The target is the sulfurtransferase complex subunit TusD from the Alteromonas/Salinimonas group.

Target sequence: MATYSVLVTTSPFDSSNARRAISFCTSAIELGDKIQQIFFYQAGVYHANALINPTNDEYNPYFQWCEIHQSAATRLWVCVTAAAKRGIMSKHEAAIAEKTQHNVVFPFEQVGLGEFFTELHQCDRLVQF

Starting antibody Fv, numbered sequentially along each chain: VH: QVQLVQSGAEVKKPGASVKVSCKASGYTYFYNPIHWVRQAPGQGLEWIGYISILIGLKYYNQKFKNRVTMTRDTSTSTAYMELSRLRSEDTAVYYCARGEYDDETGGSYFGIWGQGTTLTVSS VL: DIQMTQSPSSLSASVGDRVTITCKASQSLSSFGTNYLNWYQQKPGKAPKLLIYAASTLQSGVPSRFSGSGSGTDFTLTISPVQAEDFATYYCQQTVNPPYTFGAGTKLELK

Folding the sequences together gives this model.
Amino acid sequence: MATYSVLVTTSPFDSSNARRAISFCTSAIELGDKIQQIFFYQAGVYHANALINPTNDEYNPYFQWCEIHQSAATRLWVCVTAAAKRGIMSKHEAAIAEKTQHNVVFPFEQVGLGEFFTELHQCDRLVQF
Amino acid sequence: QVQLVQSGAEVKKPGASVKVSCKASGYTYFYNPIHWVRQAPGQGLEWIGYISILIGLKYYNQKFKNRVTMTRDTSTSTAYMELSRLRSEDTAVYYCARGEYDDETGGSYFGIWGQGTTLTVSS
Amino acid sequence: DIQMTQSPSSLSASVGDRVTITCKASQSLSSFGTNYLNWYQQKPGKAPKLLIYAASTLQSGVPSRFSGSGSGTDFTLTISPVQAEDFATYYCQQTVNPPYTFGAGTKLELK
């Protein structure tokens, strides 16, 4: 059994990287490996936007991440500062920033880079998309 | 109300296969996995595995890995579990359950259960 | 695999009693500040019914006479006061890592 941290730094719709990240996580879980965290950073924070609404019959990575979380208890962590810069905020973070709108809800959670590095040190491998 | 309705009781001979269905009715969240759990007569609960509905992500208890196949049909909101090369010790009630997650605590649990499907394996 | 040891295997109680059931895991069930330990009630011929999740959180619609406590590897279900409808078998379950294992069960019987 290998343990992974998965770092996602690319947006959900501008490349094949979201599909590749989801496929990697799915395959690792099916093989009995553990995804300790999925950390969304830089442009990757857009994956956590609950308002994502692709057109009919299109690929929806937001719901696929949610399903991975529900199936394997995989953590979906979003860098709090990188997300706030990009208008990606939970209700709590929006309130701190004195805003009334928010677009991050569970199962995505906003955490700092400290949490990322703490969990990374417990993993066998880091894979980036 | 969300309900899980399972297929009816089965009687099989050793060496045969069985396929049990679990249909979600009412309001269904497509990203909730369906878990399968069995209970032999007079015994406790044994987890078999899960299948996710949207992706089809599967994970089987190693004990069953070579004999169980889980599939789903998203158009009918139905999950299936097939168990092959049946033995008398496979006699049990087979439950499906919806995997759920609490957004406040992060807790993960089986909140909704099917009624169970009784399998009897006898020669 | 995480082994779940439940005790006692059975006990007798009268209506009005306080009952405690324990569950011990072979590994910590704590992950990211949550204890992934659930309690289920099962009556004969029926599917299990969730009572408590995350060690101590009461499921909607479950009476407050049920409570859960504990962390890490040691957990307790308390029923106080026991009612007539509480005579059943109780199972703990971990959901921190697959396979998602159950305890062997505790049968609560009317004295």

All structures and binding effects described here are computed predictions, and none has been measured in a laboratory.

## Variant 1: VH D102G and VL S31F

With VH D102G and VL S31F together, predicted binding is far worse than that of the starting design. Originally, VH Asp102 in CDR-H3 only grazes target Phe106, and VL Ser31 in CDR-L1 only grazes target Arg75. The variant cannot be placed reliably on the target. A floppier loop or a crowding ring could be responsible, but the effects cannot be separated, and both mutations are dropped.

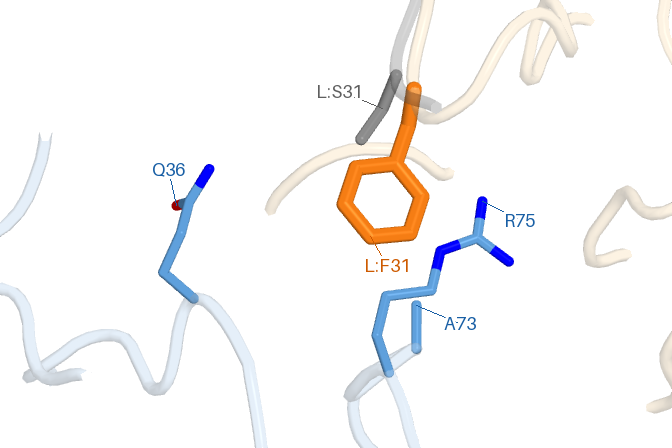
VL S31F, overlaid on the starting pose near target Gln36, Ala73 and Arg75, with the old side chain gray, the new one orange and target residues blue. These views use one predicted model apiece and draw its polar contacts as dashes; a bond that most other predictions lack is treated as absent in the text.

## Variant 2: VH G99Y

The computed effect of VH G99Y on binding is strongly unfavorable. VH Gly99 in CDR-H3 lies just within reach of target Gln70, and with tyrosine there, no convincing complex emerges. The site probably lacks room for a large ring, so glycine stays.

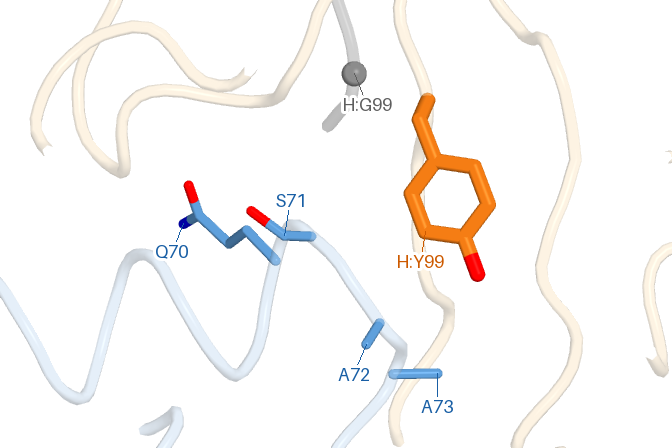
VH G99Y beside target Gln70, Ser71, Ala72 and Ala73.

## Variant 3: VH S52T

With VH S52T built in, the target is predicted to find the antibody a tighter partner. Serine and threonine at this CDR-H2 position both rest against target Glu67 and hydrogen bond to it. Threonine keeps the hydroxyl and adds a methyl group, which may steady the loop.

Elsewhere, VH Ile55 gains contact with target Thr26, while VH Leu54 leaves target Gln64 and VL Tyr36 loses its hydrogen bond to target Arg75. This becomes the best design so far.

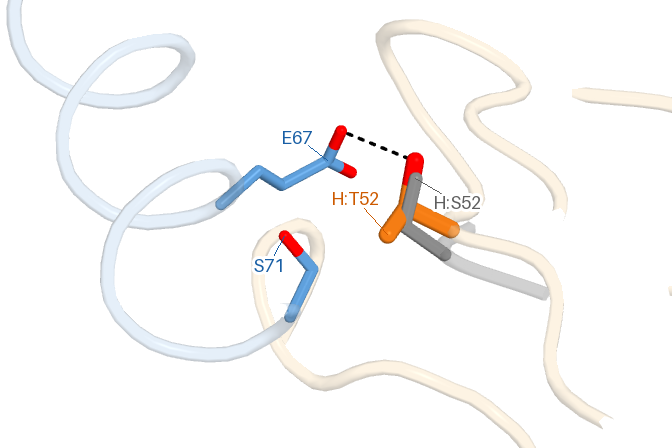
VH S52T beside target Glu67 and Ser71.

## Variant 4: VH Y101T

When VH Y101T is modeled, the complex is stabilized. VH Tyr101 in CDR-H3 lies across target His69, Gln70, Ala73 and Phe106, with its backbone hydrogen bonded to Gln70. Threonine gives up Ala73 and Phe106, but keeps the rest and adds side-chain hydrogen bonds to His69 and Gln70. A short polar group seems to suit this part of the target helix better than a broad ring.

VH Tyr29 also reaches target Phe63, and VL Phe32 reaches target Gln36. The mutation is carried forward.

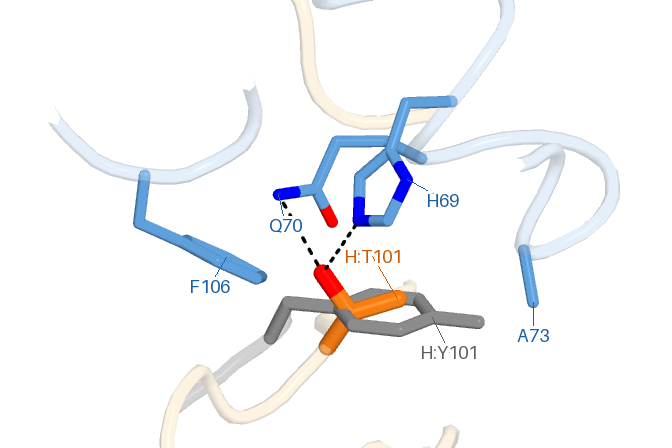
VH Y101T among target His69, Gln70, Ala73 and Phe106.

## Variant 5: VH G56H

Given VH G56H, the variant is expected to fall far short of the best design so far. VH Gly56 in CDR-H2 skims target Glu30 and Glu67, whereas histidine finds no lasting partner. VH Leu54 regains target Gln64, but VH Tyr31 loses target Cys66, Glu67 and Gln70. Glycine may permit a backbone shape that histidine disturbs, and it is retained.

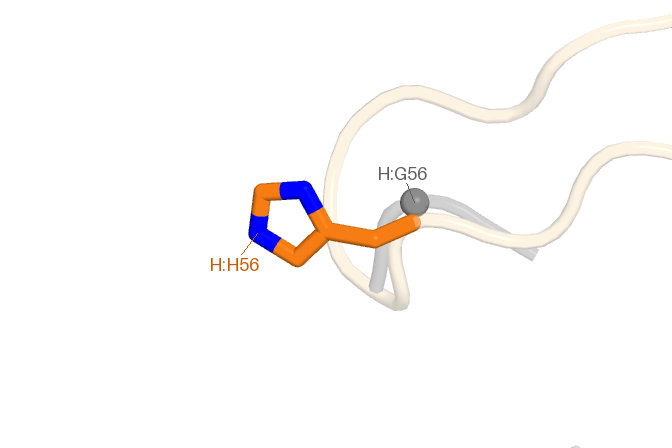
VH G56H, with no target residue close enough to draw.

## Variant 6: VH T52Y

Once VH T52Y is in the sequence, predicted affinity is much lower. VH Thr52 nestles against target Glu67 and hydrogen bonds to it, while the tyrosine variant has no dependable binding pose. Tyrosine also carries a hydroxyl, but probably holds it too far out, on a ring too large for the space. Threonine stays.

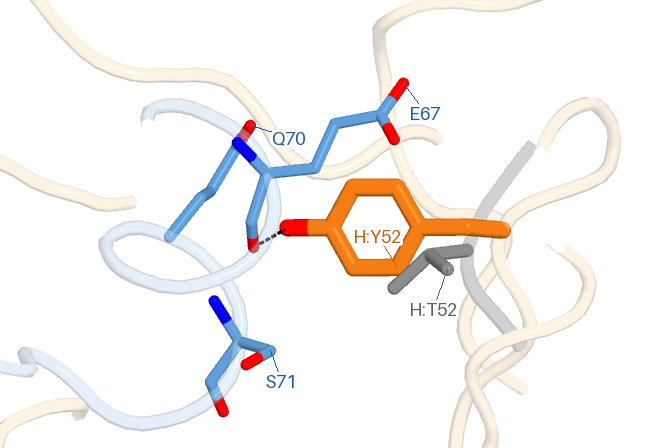
VH T52Y near target Glu67, Gln70 and Ser71.

## Variant 7: VH I55L

Modeled binding after VH I55L is worse than that of the best design so far. VH Ile55 in CDR-H2 fits against target Thr26, Gln64, Glu67 and Ile68, with a backbone hydrogen bond to Glu67. Leucine trades Thr26 for target Ile22 and keeps the others.

The antibody also shifts on the target. VH Leu54 gains target Gln64 and VH Leu57 gains target Ile68 and Ser71, but VH Tyr29 loses target Phe63 and VH Tyr31 loses target Cys66 and Glu67. The cost may lie in this loosening of CDR-H1 more than in leucine's own contacts. The mutation is set aside.

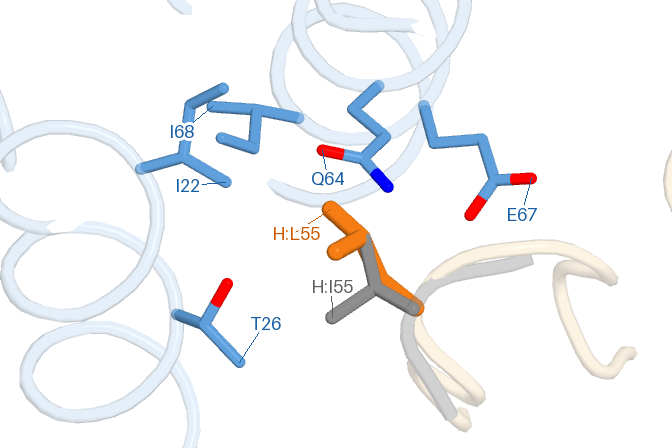
VH I55L among target Ile22, Thr26, Gln64, Glu67 and Ile68.

## Variant 8: VH F30Y

For VH F30Y, the predicted effect on binding is neutral. Either ring at this CDR-H1 position only brushes target Glu67, so the added hydroxyl appears to have little to do. Phenylalanine stays.

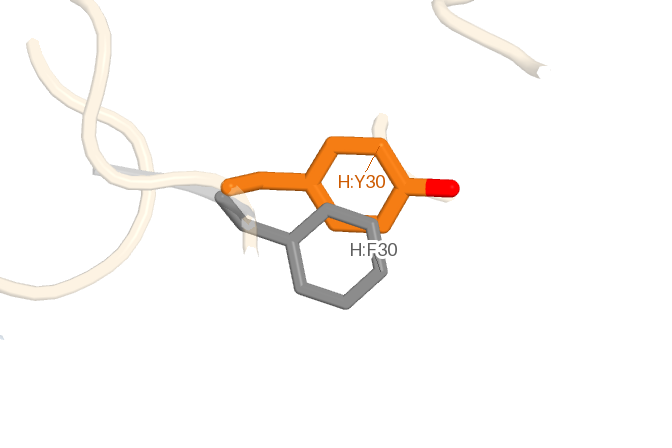
VH F30Y, with no target residue near enough to show.

## Variant 9: VH E100D

An antibody carrying VH E100D is expected to be an essentially unchanged partner for the target. Both acidic side chains in CDR-H3 make only marginal contact with target Gln70. A hydrogen bond appears between VL Tyr100 and the backbone of target Ser71 without evident benefit, and glutamate is kept.

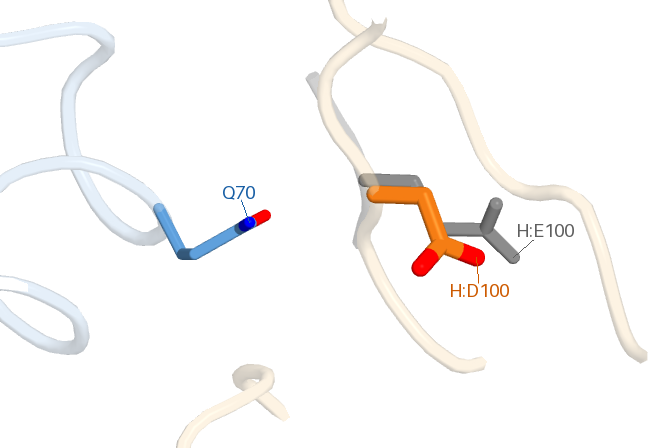
VH E100D near target Gln70.

## Variant 10: VH I55N

Modeling VH I55N gives a destabilized complex. Asparagine keeps isoleucine's contacts with target Thr26, Gln64 and Glu67, and adds hydrogen bonds to Gln64 and Glu67, but loses target Ile68. Further hydrogen bonds link VL Asn97 to target Lys34 and VL Tyr100 to the backbone of target Ser71.

Polar groups must shed water to pair up at an interface, so these bonds may not repay the lost hydrophobic contact. Isoleucine stays.

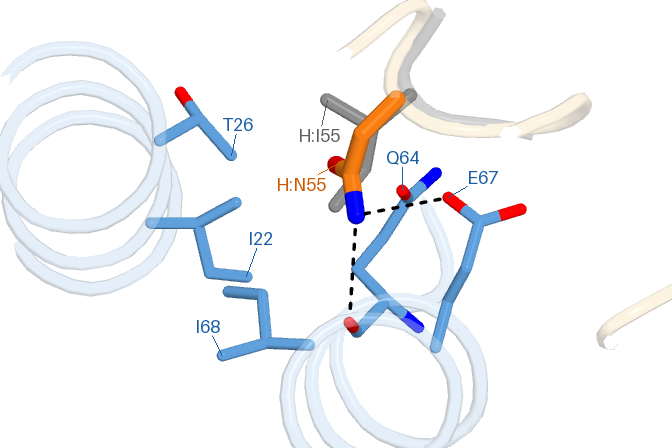
VH I55N among target Ile22, Thr26, Gln64, Glu67 and Ile68.

## Variant 11: VH F30L

Given VH F30L, the variant is expected to roughly equal the best design so far. Leucine, like phenylalanine, hardly engages target Glu67, which suggests that the interface does not need a ring here. The mutation is not kept.

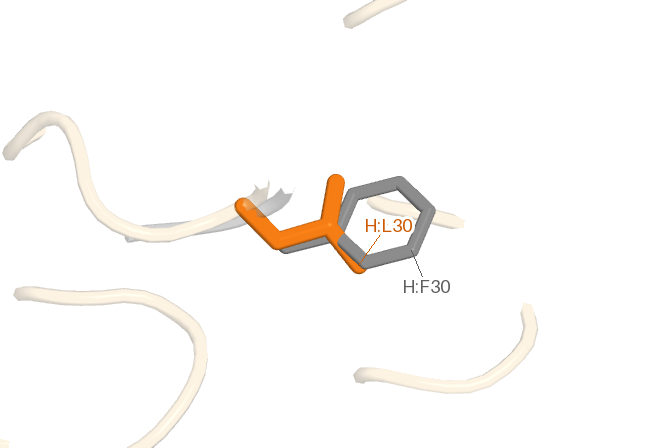
VH F30L, with no target residue within drawing distance.

## Variant 12: VH I53F and VH D103E

Once VH I53F and VH D103E are both in place, computed affinity is higher. VH Phe53 in CDR-H2 makes the same backbone hydrogen bond to target Glu67 as isoleucine, and VH Glu103 in CDR-H3 leans on target Phe106 as aspartate does. These contacts do not explain the gain, and neither mutation can be credited alone. Both are carried forward.

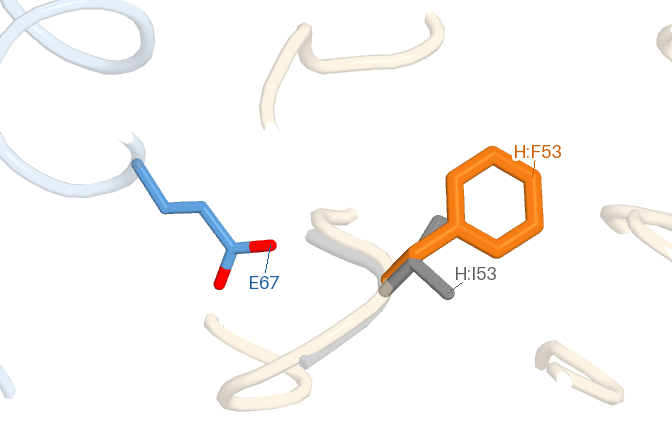
VH I53F beside target Glu67.

## Variant 13: VH Y31I

Predicted binding after VH Y31I is on par with that of the best design so far. Isoleucine in CDR-H1 covers the same patch as tyrosine: target Phe63, Cys66, Glu67 and Gln70. Nonpolar bulk seems to matter more here than the ring or its hydroxyl. Tyrosine remains.

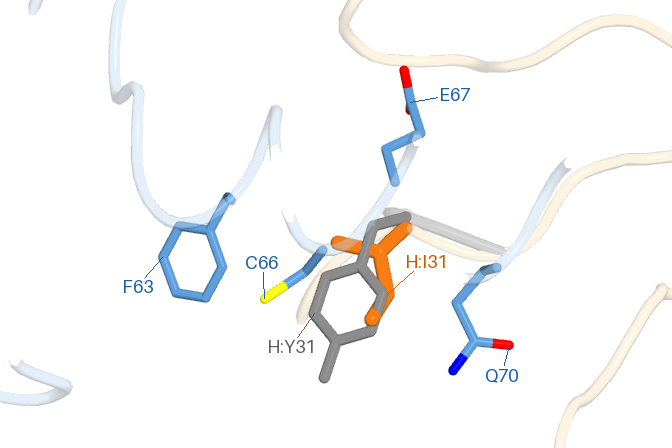
VH Y31I against target Phe63, Cys66, Glu67 and Gln70.

## Variant 14: VL N97D

The computed verdict on VL N97D is neutral. VL Asn97 in CDR-L3 scarcely reaches target Lys34, while aspartate forms a salt bridge with it. Water competes for charged groups, which may be why the pairing brings no clear gain. Asparagine stays.

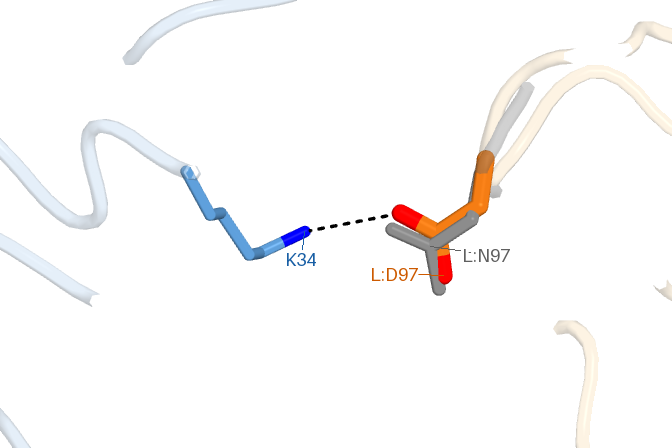
VL N97D beside target Lys34.

## Variant 15: VH I55L

With VH I55L added to the design that now includes VH Phe53 and Glu103, the target is predicted to find the antibody about as tight a partner. Leucine again swaps target Thr26 for Ile22 while holding Gln64, Glu67 and Ile68, and VH Thr101 gains target Ala73. This time the CDR-H1 contacts survive, suggesting that leucine's effect depends on the surrounding sequence. Isoleucine is retained.

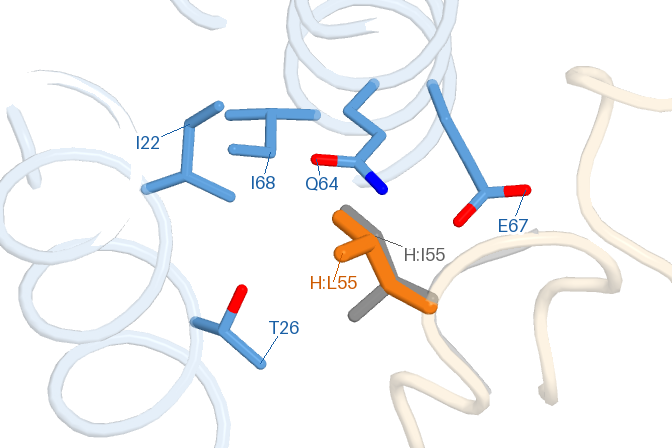
VH I55L in the updated design, among target Ile22, Thr26, Gln64, Glu67 and Ile68.

## The final design

The best design overall is variant 12, which carries VH S52T, I53F, Y101T and D103E. It has a confidently modeled interface and is predicted to bind far better than the starting design.

Final sequence: VH: QVQLVQSGAEVKKPGASVKVSCKASGYTYFYNPIHWVRQAPGQGLEWIGYITFLIGLKYYNQKFKNRVTMTRDTSTSTAYMELSRLRSEDTAVYYCARGETDEETGGSYFGIWGQGTTLTVSS VL: DIQMTQSPSSLSASVGDRVTITCKASQSLSSFGTNYLNWYQQKPGKAPKLLIYAASTLQSGVPSRFSGSGSGTDFTLTISPVQAEDFATYYCQQTVNPPYTFGAGTKLELK

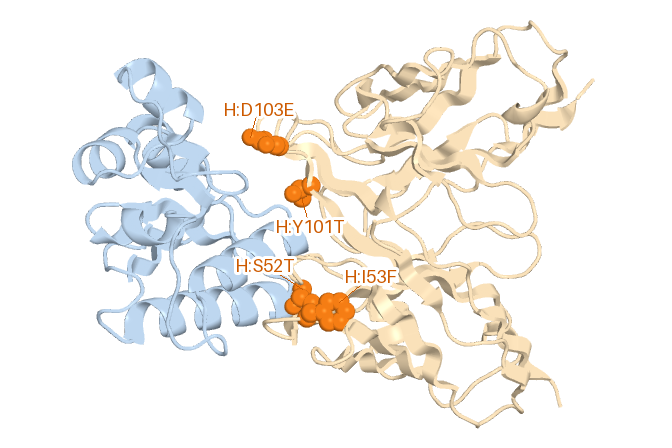
The final complex, with the target pale blue, the antibody pale orange and side chains that differ from the start as orange spheres.

## What TusD wants from a binder

The predictions favor a binder centered on the target's helical stretch from Phe63 to Ser71. Target Glu67 takes hydrogen bonds from the backbone of VH 53 to 55 and from a small hydroxyl side chain at VH 52, preferably threonine. Threonine is also favored at VH 101, where it bonds to target His69 and Gln70. VH 55 does best with a branched hydrophobic residue that reaches target Ile68, most reliably isoleucine, while VH 31 accepts tyrosine or isoleucine. VH Phe53 and Glu103 are favored as a pair.

Around this center, VH Leu57, Lys58 and Tyr59 meet the region around target Glu30, and VL Phe32 and Tyr36 meet target Arg75, though no variant tests these positions.

The predictions argue against large rings at VH 52 or in place of VH Gly56 and Gly99, against asparagine at VH 55, and against combining VH D102G with VL S31F. The substitutions at VH 30, VH 100 and VL 97 make little predicted difference, and an extra hydrogen bond or salt bridge is not by itself a reason to expect tighter binding.